# Fitting a minibinder to an FCD domain protein

The surface our minibinder covers is largely helical, with small and hydrophobic side chains set among charged ones. It belongs to an FCD domain-containing protein from Actinomycetes.

Target: MSQPVDHDEPLFPMPPVTEQALRVAVKRLDLTAAVRFETEFHAAWQEAVQTDSTVPMHTFLDRWAVFVALRRHPVRARRLRELEHAAAQAADVATARAKSEEIAALLDEAMREAVA

Starting binder, 93 residues: ERERERERERERRINFVLFLPFLDSMLKVRKMAGIDSEEEVEAMLDKAMDVFKKAKKKGKDIDDEELKELRELARKGFEEIAKEVKEEKKKAQ

Here is the predicted structure of the unmutated complex.
């Protein structure tokens, strides 16, 4: 039985990088992550106020945009998990390094979607 | 001069944003592999930073001070994972 290697459609279009849109997307993807989203949002807001800087909030938004970009594609999300497992189980350094490089490349793709 | 400063700041933010999800993956790898010795953790940190530096070379160079900051962030993350593992074992007992 042969199946297409990549039939992964995104679950929804990439949302704009805003608190409101990302909150909705994170809830659709993972309710446990939605709890972390709220905790990190409040922490980023407090830091932004305490330091009089928008950097903590922009960082929070970019991080969660990458989270959404990775997980809205179910096949991509599973591949990331498989690469992490393969790196942990690698018998030699060369294999562990190769899997880590694949992880970095996959995350770079997600980042480009998040800012595109 | 202002444009150079703004560009450097933007590059640091981008590097930081890319580094965090990479670090999250490396922390999962450490936890799944059961790496606990300080020597193995340091070796894994060195390899992780080298992989990240190579992944970024196509775009921009990351200076040594920035790499040190990112490495220290990774060390703190590894320490937090060790703490969480100890707490989980304590509750299971």
């Amino acid at each position: 039985m042969s199946q297409p290697v990549d039939h992964d459609e995104p679950l929804f279009p990439m949302p704009p990088v805003t608190e409101q849109a990302l909150r909705v997307a994170v809830k659709r993807l993972d309710l446990t992550a939605a709890v972390r989203f709220e905790t990190e949002f409040h922490a980023a807001w407090q830091e932004a106020v305490q330091t009089d800087s928008t950097v903590p909030m922009h960082t929070f938004l970019d991080r969660w945009a990458v989270f959404v970009a990775l997980r809205r594609h179910p096949v991509r999300a599973r591949r990331l998990r498989e690469l992490e497992h393969a790196a942990a189980q690698a018998a030699d350094v060369a294999t562990a390094r190769a899997k880590s490089e694949e992880i970095a490349a996959l995350l770079d793709e997600a980042m480009r979607e998040a800012v595109a | 001069e202002r444009e150079r400063e703004r560009e450097r700041e933007r590059e640091r933010r981008i590097n930081f944003v890319l580094f965090l999800p990479f670090l999250d993956s490396m922390l999962k790898v450490r936890k799944m592999a059961g790496i606990d010795s300080e020597e193995e953790v340091e070796a894994m940190l060195d390899k992780a930073m080298d992989v990240f530096k190579k992944a970024k070379k196509k775009g921009k160079d990351i200076d040594d001070e920035e790499l040190k900051e990112l490495r220290e962030l990774a060390r703190k993350g590894f320490e937090e994972i060790a703490k969480e593992v100890k707490e989980e074992k304590k509750k299971a007992q």

Every structure here is predicted, and every binding verdict is computed from those structures, not measured. Each design changes the best binder so far, called the reference, and is compared with it.

## Design 1

Binder Val51 rests against target Glu101. With V51E, would the complex be more or less stable?

Prediction: Less stable. The variant cannot be placed reliably, but repulsion between the glutamates is plausible.

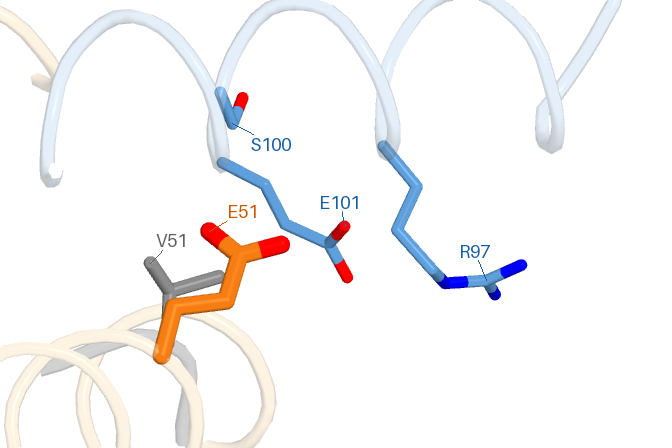
V51E near target Arg97, Ser100 and Glu101, with the old side chain gray, the new orange and target residues blue. Each close-up shows one of several predicted models, with close polar atoms joined by dashes; the text counts only contacts that most of the models share.

## Design 2

V51D puts a shorter acid where valine meets target Glu101. Is it worth pursuing?

Prediction: No, it should bind worse. The pose is again uncertain; both results suggest that negative charge is a poor substitute for valine's packing.

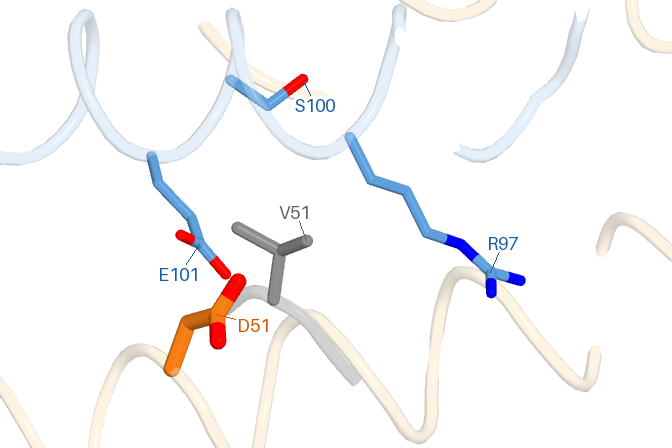
V51D near target Arg97, Ser100 and Glu101.

## Design 3

Binder Lys28 lies near target Arg71, and binder Val29 touches target Glu84, Ala87 and Ala88. Do K28R and V29M tighten or loosen the modelled complex?

Prediction: They loosen it. No dependable pose emerges. Methionine may crowd the alanines, though either change could be responsible.

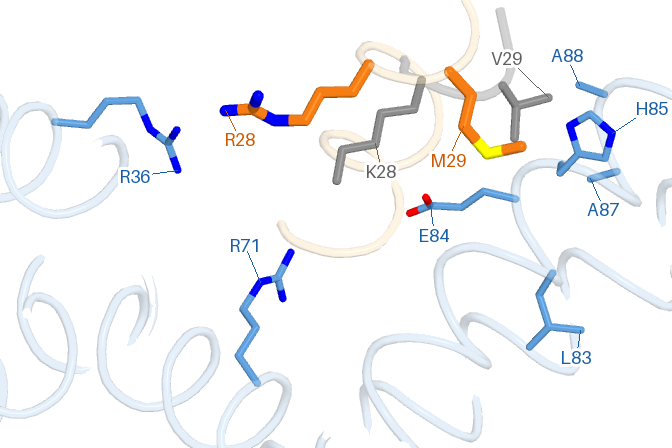
K28R and V29M overlaid on the reference pose, near target Arg71, Glu84 and Ala88.

## Design 4

Binder Ala33 touches target Ala88. Would A33M make the complex more or less stable?

Prediction: About equally stable, so alanine stays. Methionine meets the same partner, suggesting room for bulk but little reward.

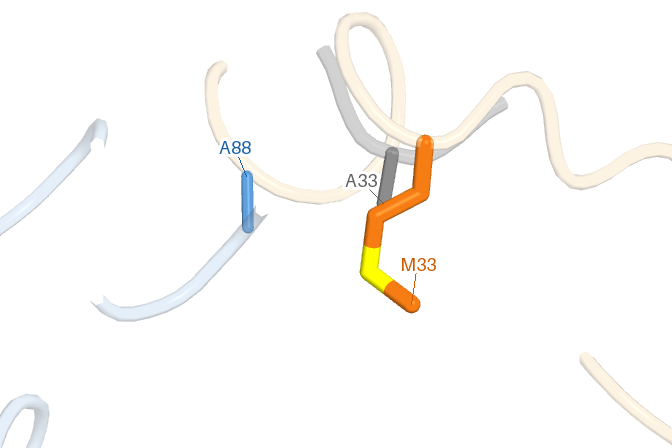
A33M beside target Ala88.

## Design 5

K28E, V29I and M32D alter residues facing target Arg71 and the Glu84 to Ala88 stretch; D36E alters a loop residue without a steady partner. Is this variant worth pursuing?

Prediction: No, weaker binding is expected. Its placement is unresolved, but added acids might repel target Glu84.

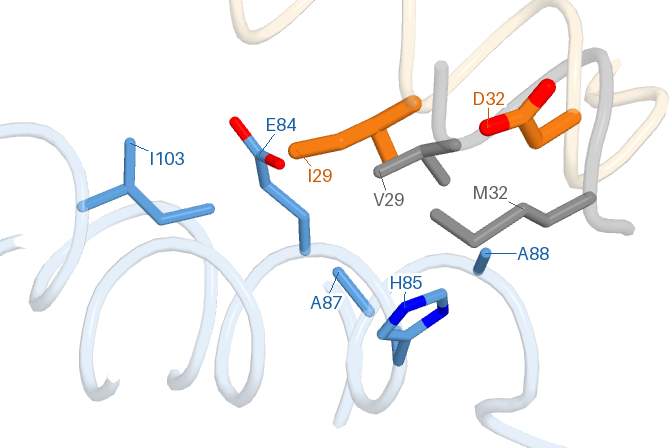
V29I and M32D near target Glu84, His85, Ala87 and Ala88.

## Design 6

Binder Lys54 sits near target Arg97, another positive charge. Does K54M tighten or loosen the modelled complex?

Prediction: Neither, so lysine stays. The pose is too uncertain to explain why removing the charge gains nothing.

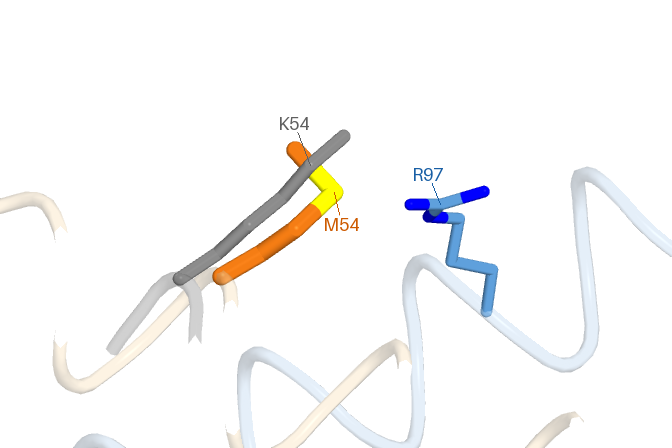
K54M beside target Arg97.

## Design 7

K28L removes the positive charge near target Arg71. Would the complex be more or less stable?

Prediction: Less stable. With no trustworthy pose, the cause stays open. Neighbouring like charges do not guarantee an easy gain.

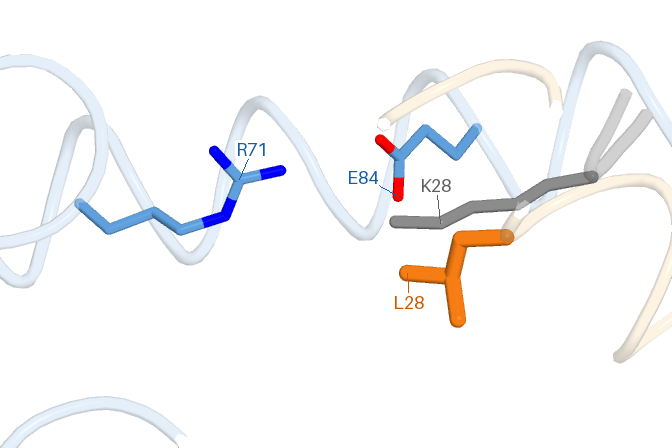
K28L near target Arg71 and Glu84.

## Design 8

Lys47, on the binder's second helix, leans on target Val93. Is K47L worth pursuing?

Prediction: Yes, it should bind far better, and it becomes the reference. Leucine lies against target Arg97, probably fitting that side chain's hydrocarbon stem without bringing a competing positive charge.

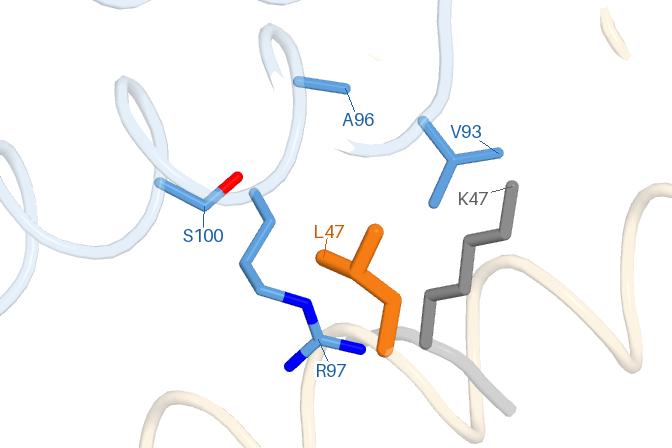
K47L among target Val93, Ala96, Arg97 and Ser100.

## Design 9

Binder Met32 touches target Glu84, His85 and Ala88, while binder Val51 meets target Ser100 and Glu101. Do M32D and V51F, with E40D and I62V at positions lacking steady contacts, tighten or loosen the modelled complex?

Prediction: They loosen it greatly. The geometry is unclear; charge repulsion at binder position 32 and crowding at 51 are both candidates.

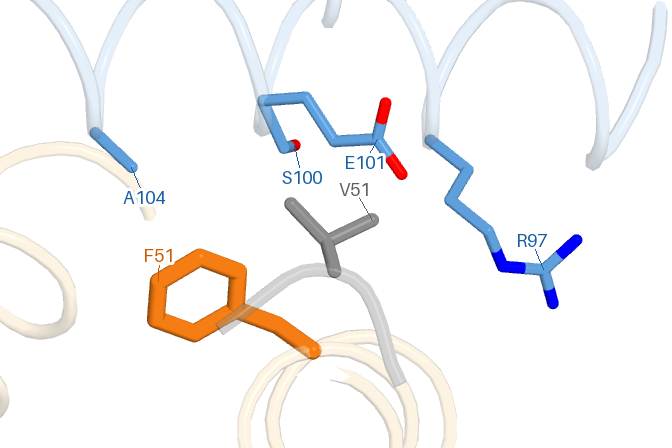
V51F near target Ser100, Glu101 and Ala104.

## Design 10

Binder Ile14 has no steady partner, and binder Ala55 only grazes target Ala104. With I14L and A55V, would the complex be more or less stable?

Prediction: More stable, and both enter the reference. Leucine reaches target Val115, while valine settles against target Ala104 and Asp108. Fuller packing probably outweighs contacts lost elsewhere, though the credit cannot be divided.

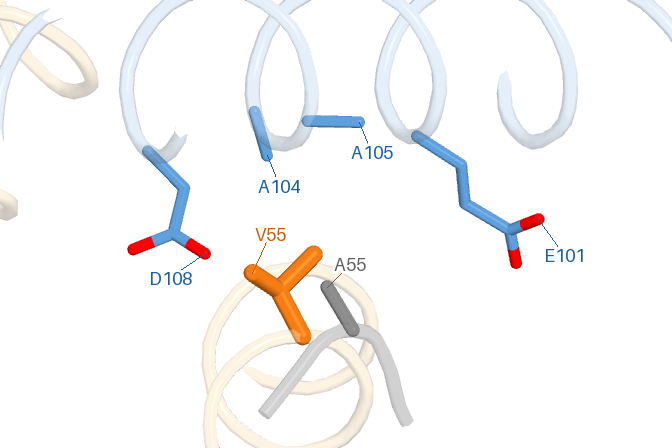
A55V near target Ala104 and Asp108.

## Design 11

Binder Leu18 and Phe22 share target Leu107, binder Asp50 pairs with target Arg97, and binder Val51 touches target Ser100 and Glu101. Is combining L18D, F22V, D50R and V51I worth pursuing?

Prediction: No, it should bind far worse. No reliable arrangement appears. Likely costs include lost hydrophobic cover and a salt bridge turned into repulsion.

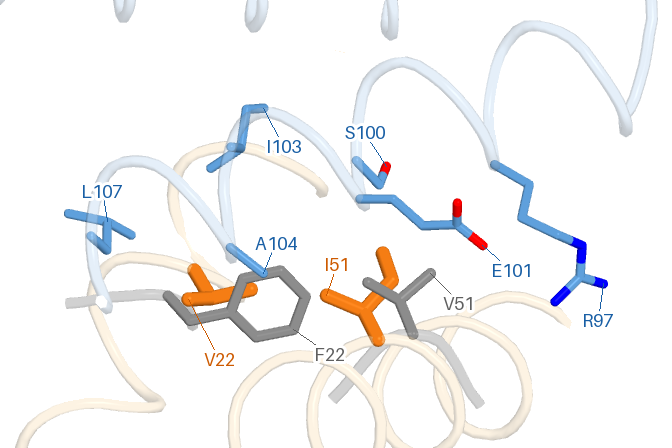
V51I and F22V overlaid on the reference pose, near target Glu101, Ala104 and Leu107.

## Design 12

Binder Val17 contacts target Thr59, Asp62 and Met111. Does V17A tighten or loosen the modelled complex?

Prediction: Neither, so valine stays. Alanine keeps the latter two partners, and new packing against target His58 and Val66 elsewhere may compensate.

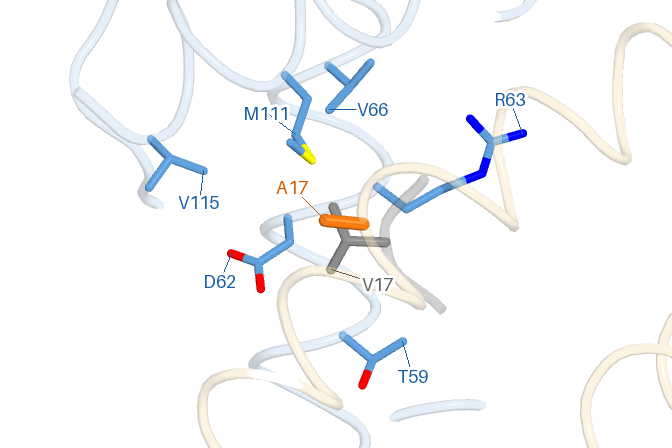
V17A near target Thr59, Asp62 and Met111.

## Design 13

Binder Ser25 hydrogen-bonds to target Glu84, while binder Val17, Lys28 and Val29 face target Asp62, Arg71 and Ala87, respectively. Would V17E, S25K, K28H and V29H make the complex more or less stable?

Prediction: Far less stable. The new glutamate and lysine form salt bridges with target Arg63 and Glu84, but the binder shifts and its Arg13 loses target Asp62. New charge pairs apparently cannot repay the disturbed fit.

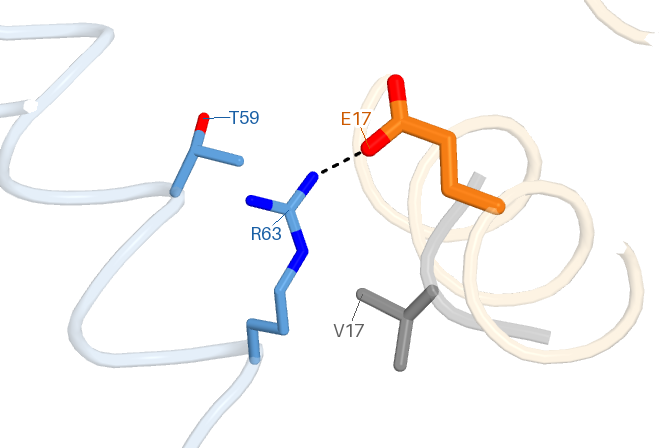
V17E near target Thr59 and Arg63, with the reference binder overlaid on the new pose.

## Design 14

Binder Arg13 pairs with target Asp62, and binder Leu18 touches target Leu107, Asp108 and Met111. Binder Arg30 has no steady partner; binder Met32 covers target Glu84, His85 and Ala88. Is combining R13Y, L18W, R30A and M32H worth pursuing?

Prediction: Yes, it should bind better, and all four enter the reference. Tyrosine lies along target His58, Thr59 and Asp62, hydrogen-bonding to the first two through their backbone and also to the aspartate. Tryptophan spans target Ala104, Leu107 and Met111 and hydrogen-bonds to Asp108. Histidine keeps methionine's partners, and alanine gains none. The two large rings plausibly help by combining packing with polar bonds, although neither is tested alone.

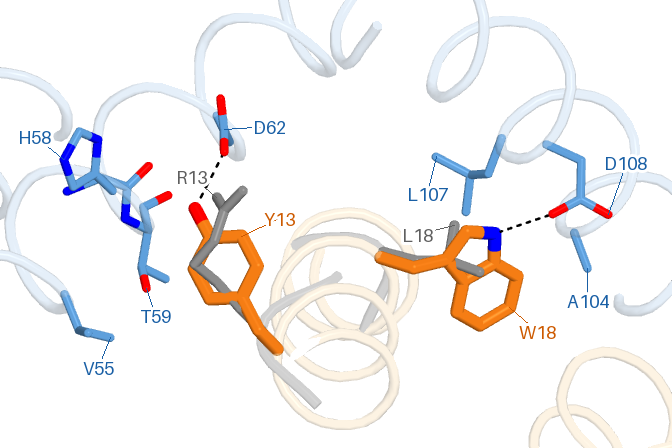
R13Y and L18W near target His58, Thr59, Asp62, Leu107 and Asp108.

## Design 15

Binder Met26 touches target Ser100, and binder Lys54 now pairs with target Glu101. Do M26Q and K54H tighten or loosen the modelled complex?

Prediction: Neither, so the reference stands. Glutamine hydrogen-bonds to the serine, while histidine only brushes target Arg97 and Glu101. The new bond may offset the lost salt bridge.

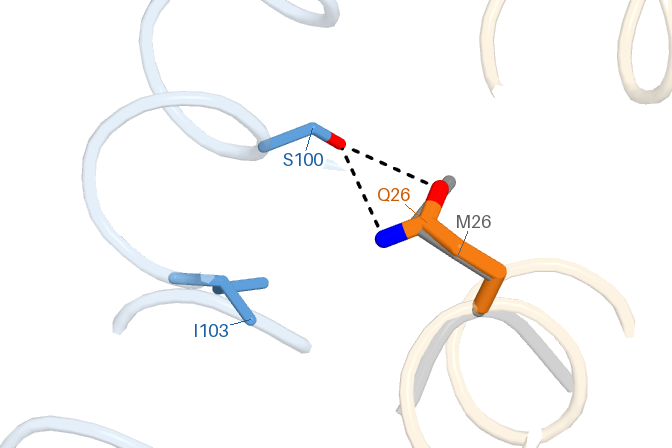
M26Q near target Ser100 and Ile103.

## Design 16

Binder Tyr13 and Val17 share target Thr59 and Asp62, binder Pro21 touches target Val66 and Leu107, and binder His32 meets target His85 and its neighbours. Would Y13R, V17I, P21I and H32K make the complex more or less stable?

Prediction: Less stable. Arginine regains its salt bridge and both isoleucines make contact, but lysine scarcely reaches the target. Losing tyrosine's bonds and histidine's packing may explain the decline.

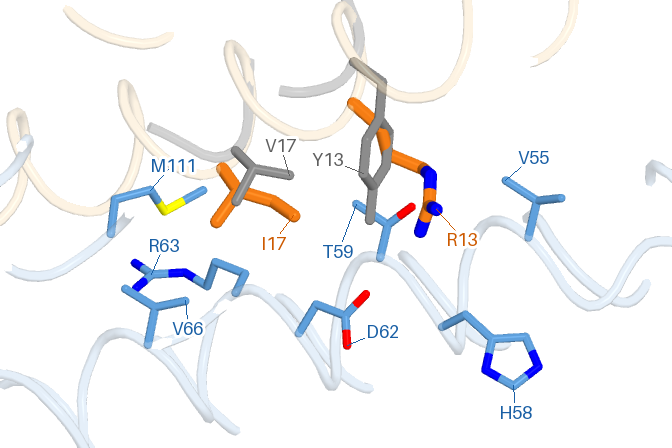
Y13R and V17I near target His58, Thr59, Asp62 and Arg63.

## Design 17

Binder Tyr13 holds target His58, Thr59 and Asp62; binder Val29 sits against target Glu84, Ala87 and Ala88. Is Y13N with V29K worth pursuing?

Prediction: No, far weaker binding is expected. Asparagine keeps only the threonine, lysine keeps only the alanines, and binder Asp24 loses its salt bridges to target Arg36 and Arg63. These losses probably add up.

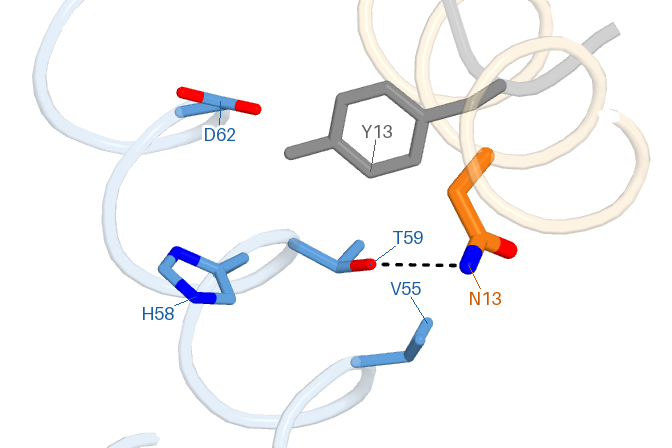
Y13N near target His58, Thr59 and Asp62.

## What this target wants

Design 14 is the best overall, predicted to bind far better than the start. It carries K47L, I14L, A55V, R13Y, L18W, R30A and M32H.

Its sequence: ERERERERERERYLNFVWFLPFLDSMLKVAKHAGIDSEEEVEAMLDLAMDVFKKVKKKGKDIDDEELKELRELARKGFEEIAKEVKEEKKKAQ

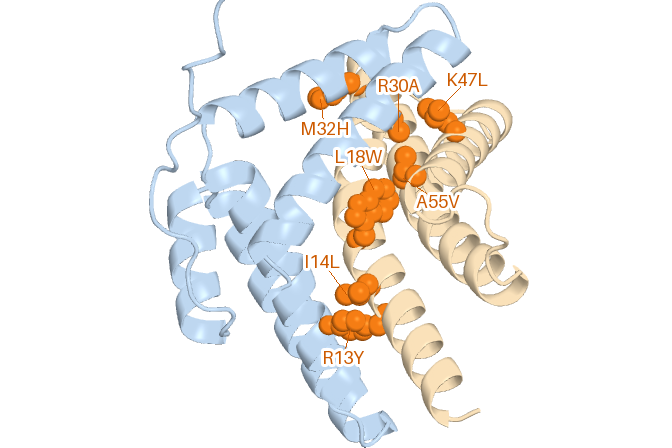
The final complex, with the target pale blue, the binder pale orange and changed side chains as orange spheres.

On the binder's second helix, the predictions most clearly favor leucine at 47, against target Ala96 and Arg97. Nearby, the preferred binder has compact valines at 51 and 55 and an acid at 50 pairing with target Arg97.

On the first helix, they favor a combination with hydrogen-bonding aromatics at 13 and 18 and hydrophobic residues at 14, 21 and 22 covering target Met111 and Leu107. Binder Asp24 and Ser25 supply polar contacts, while position 32 accepts methionine or histidine.

The predictions argue against acids at binder position 51 and leucine at 28. More tentatively, since these changes come in groups, they disfavor acids at 18 or 32 and anything larger than valine at 29.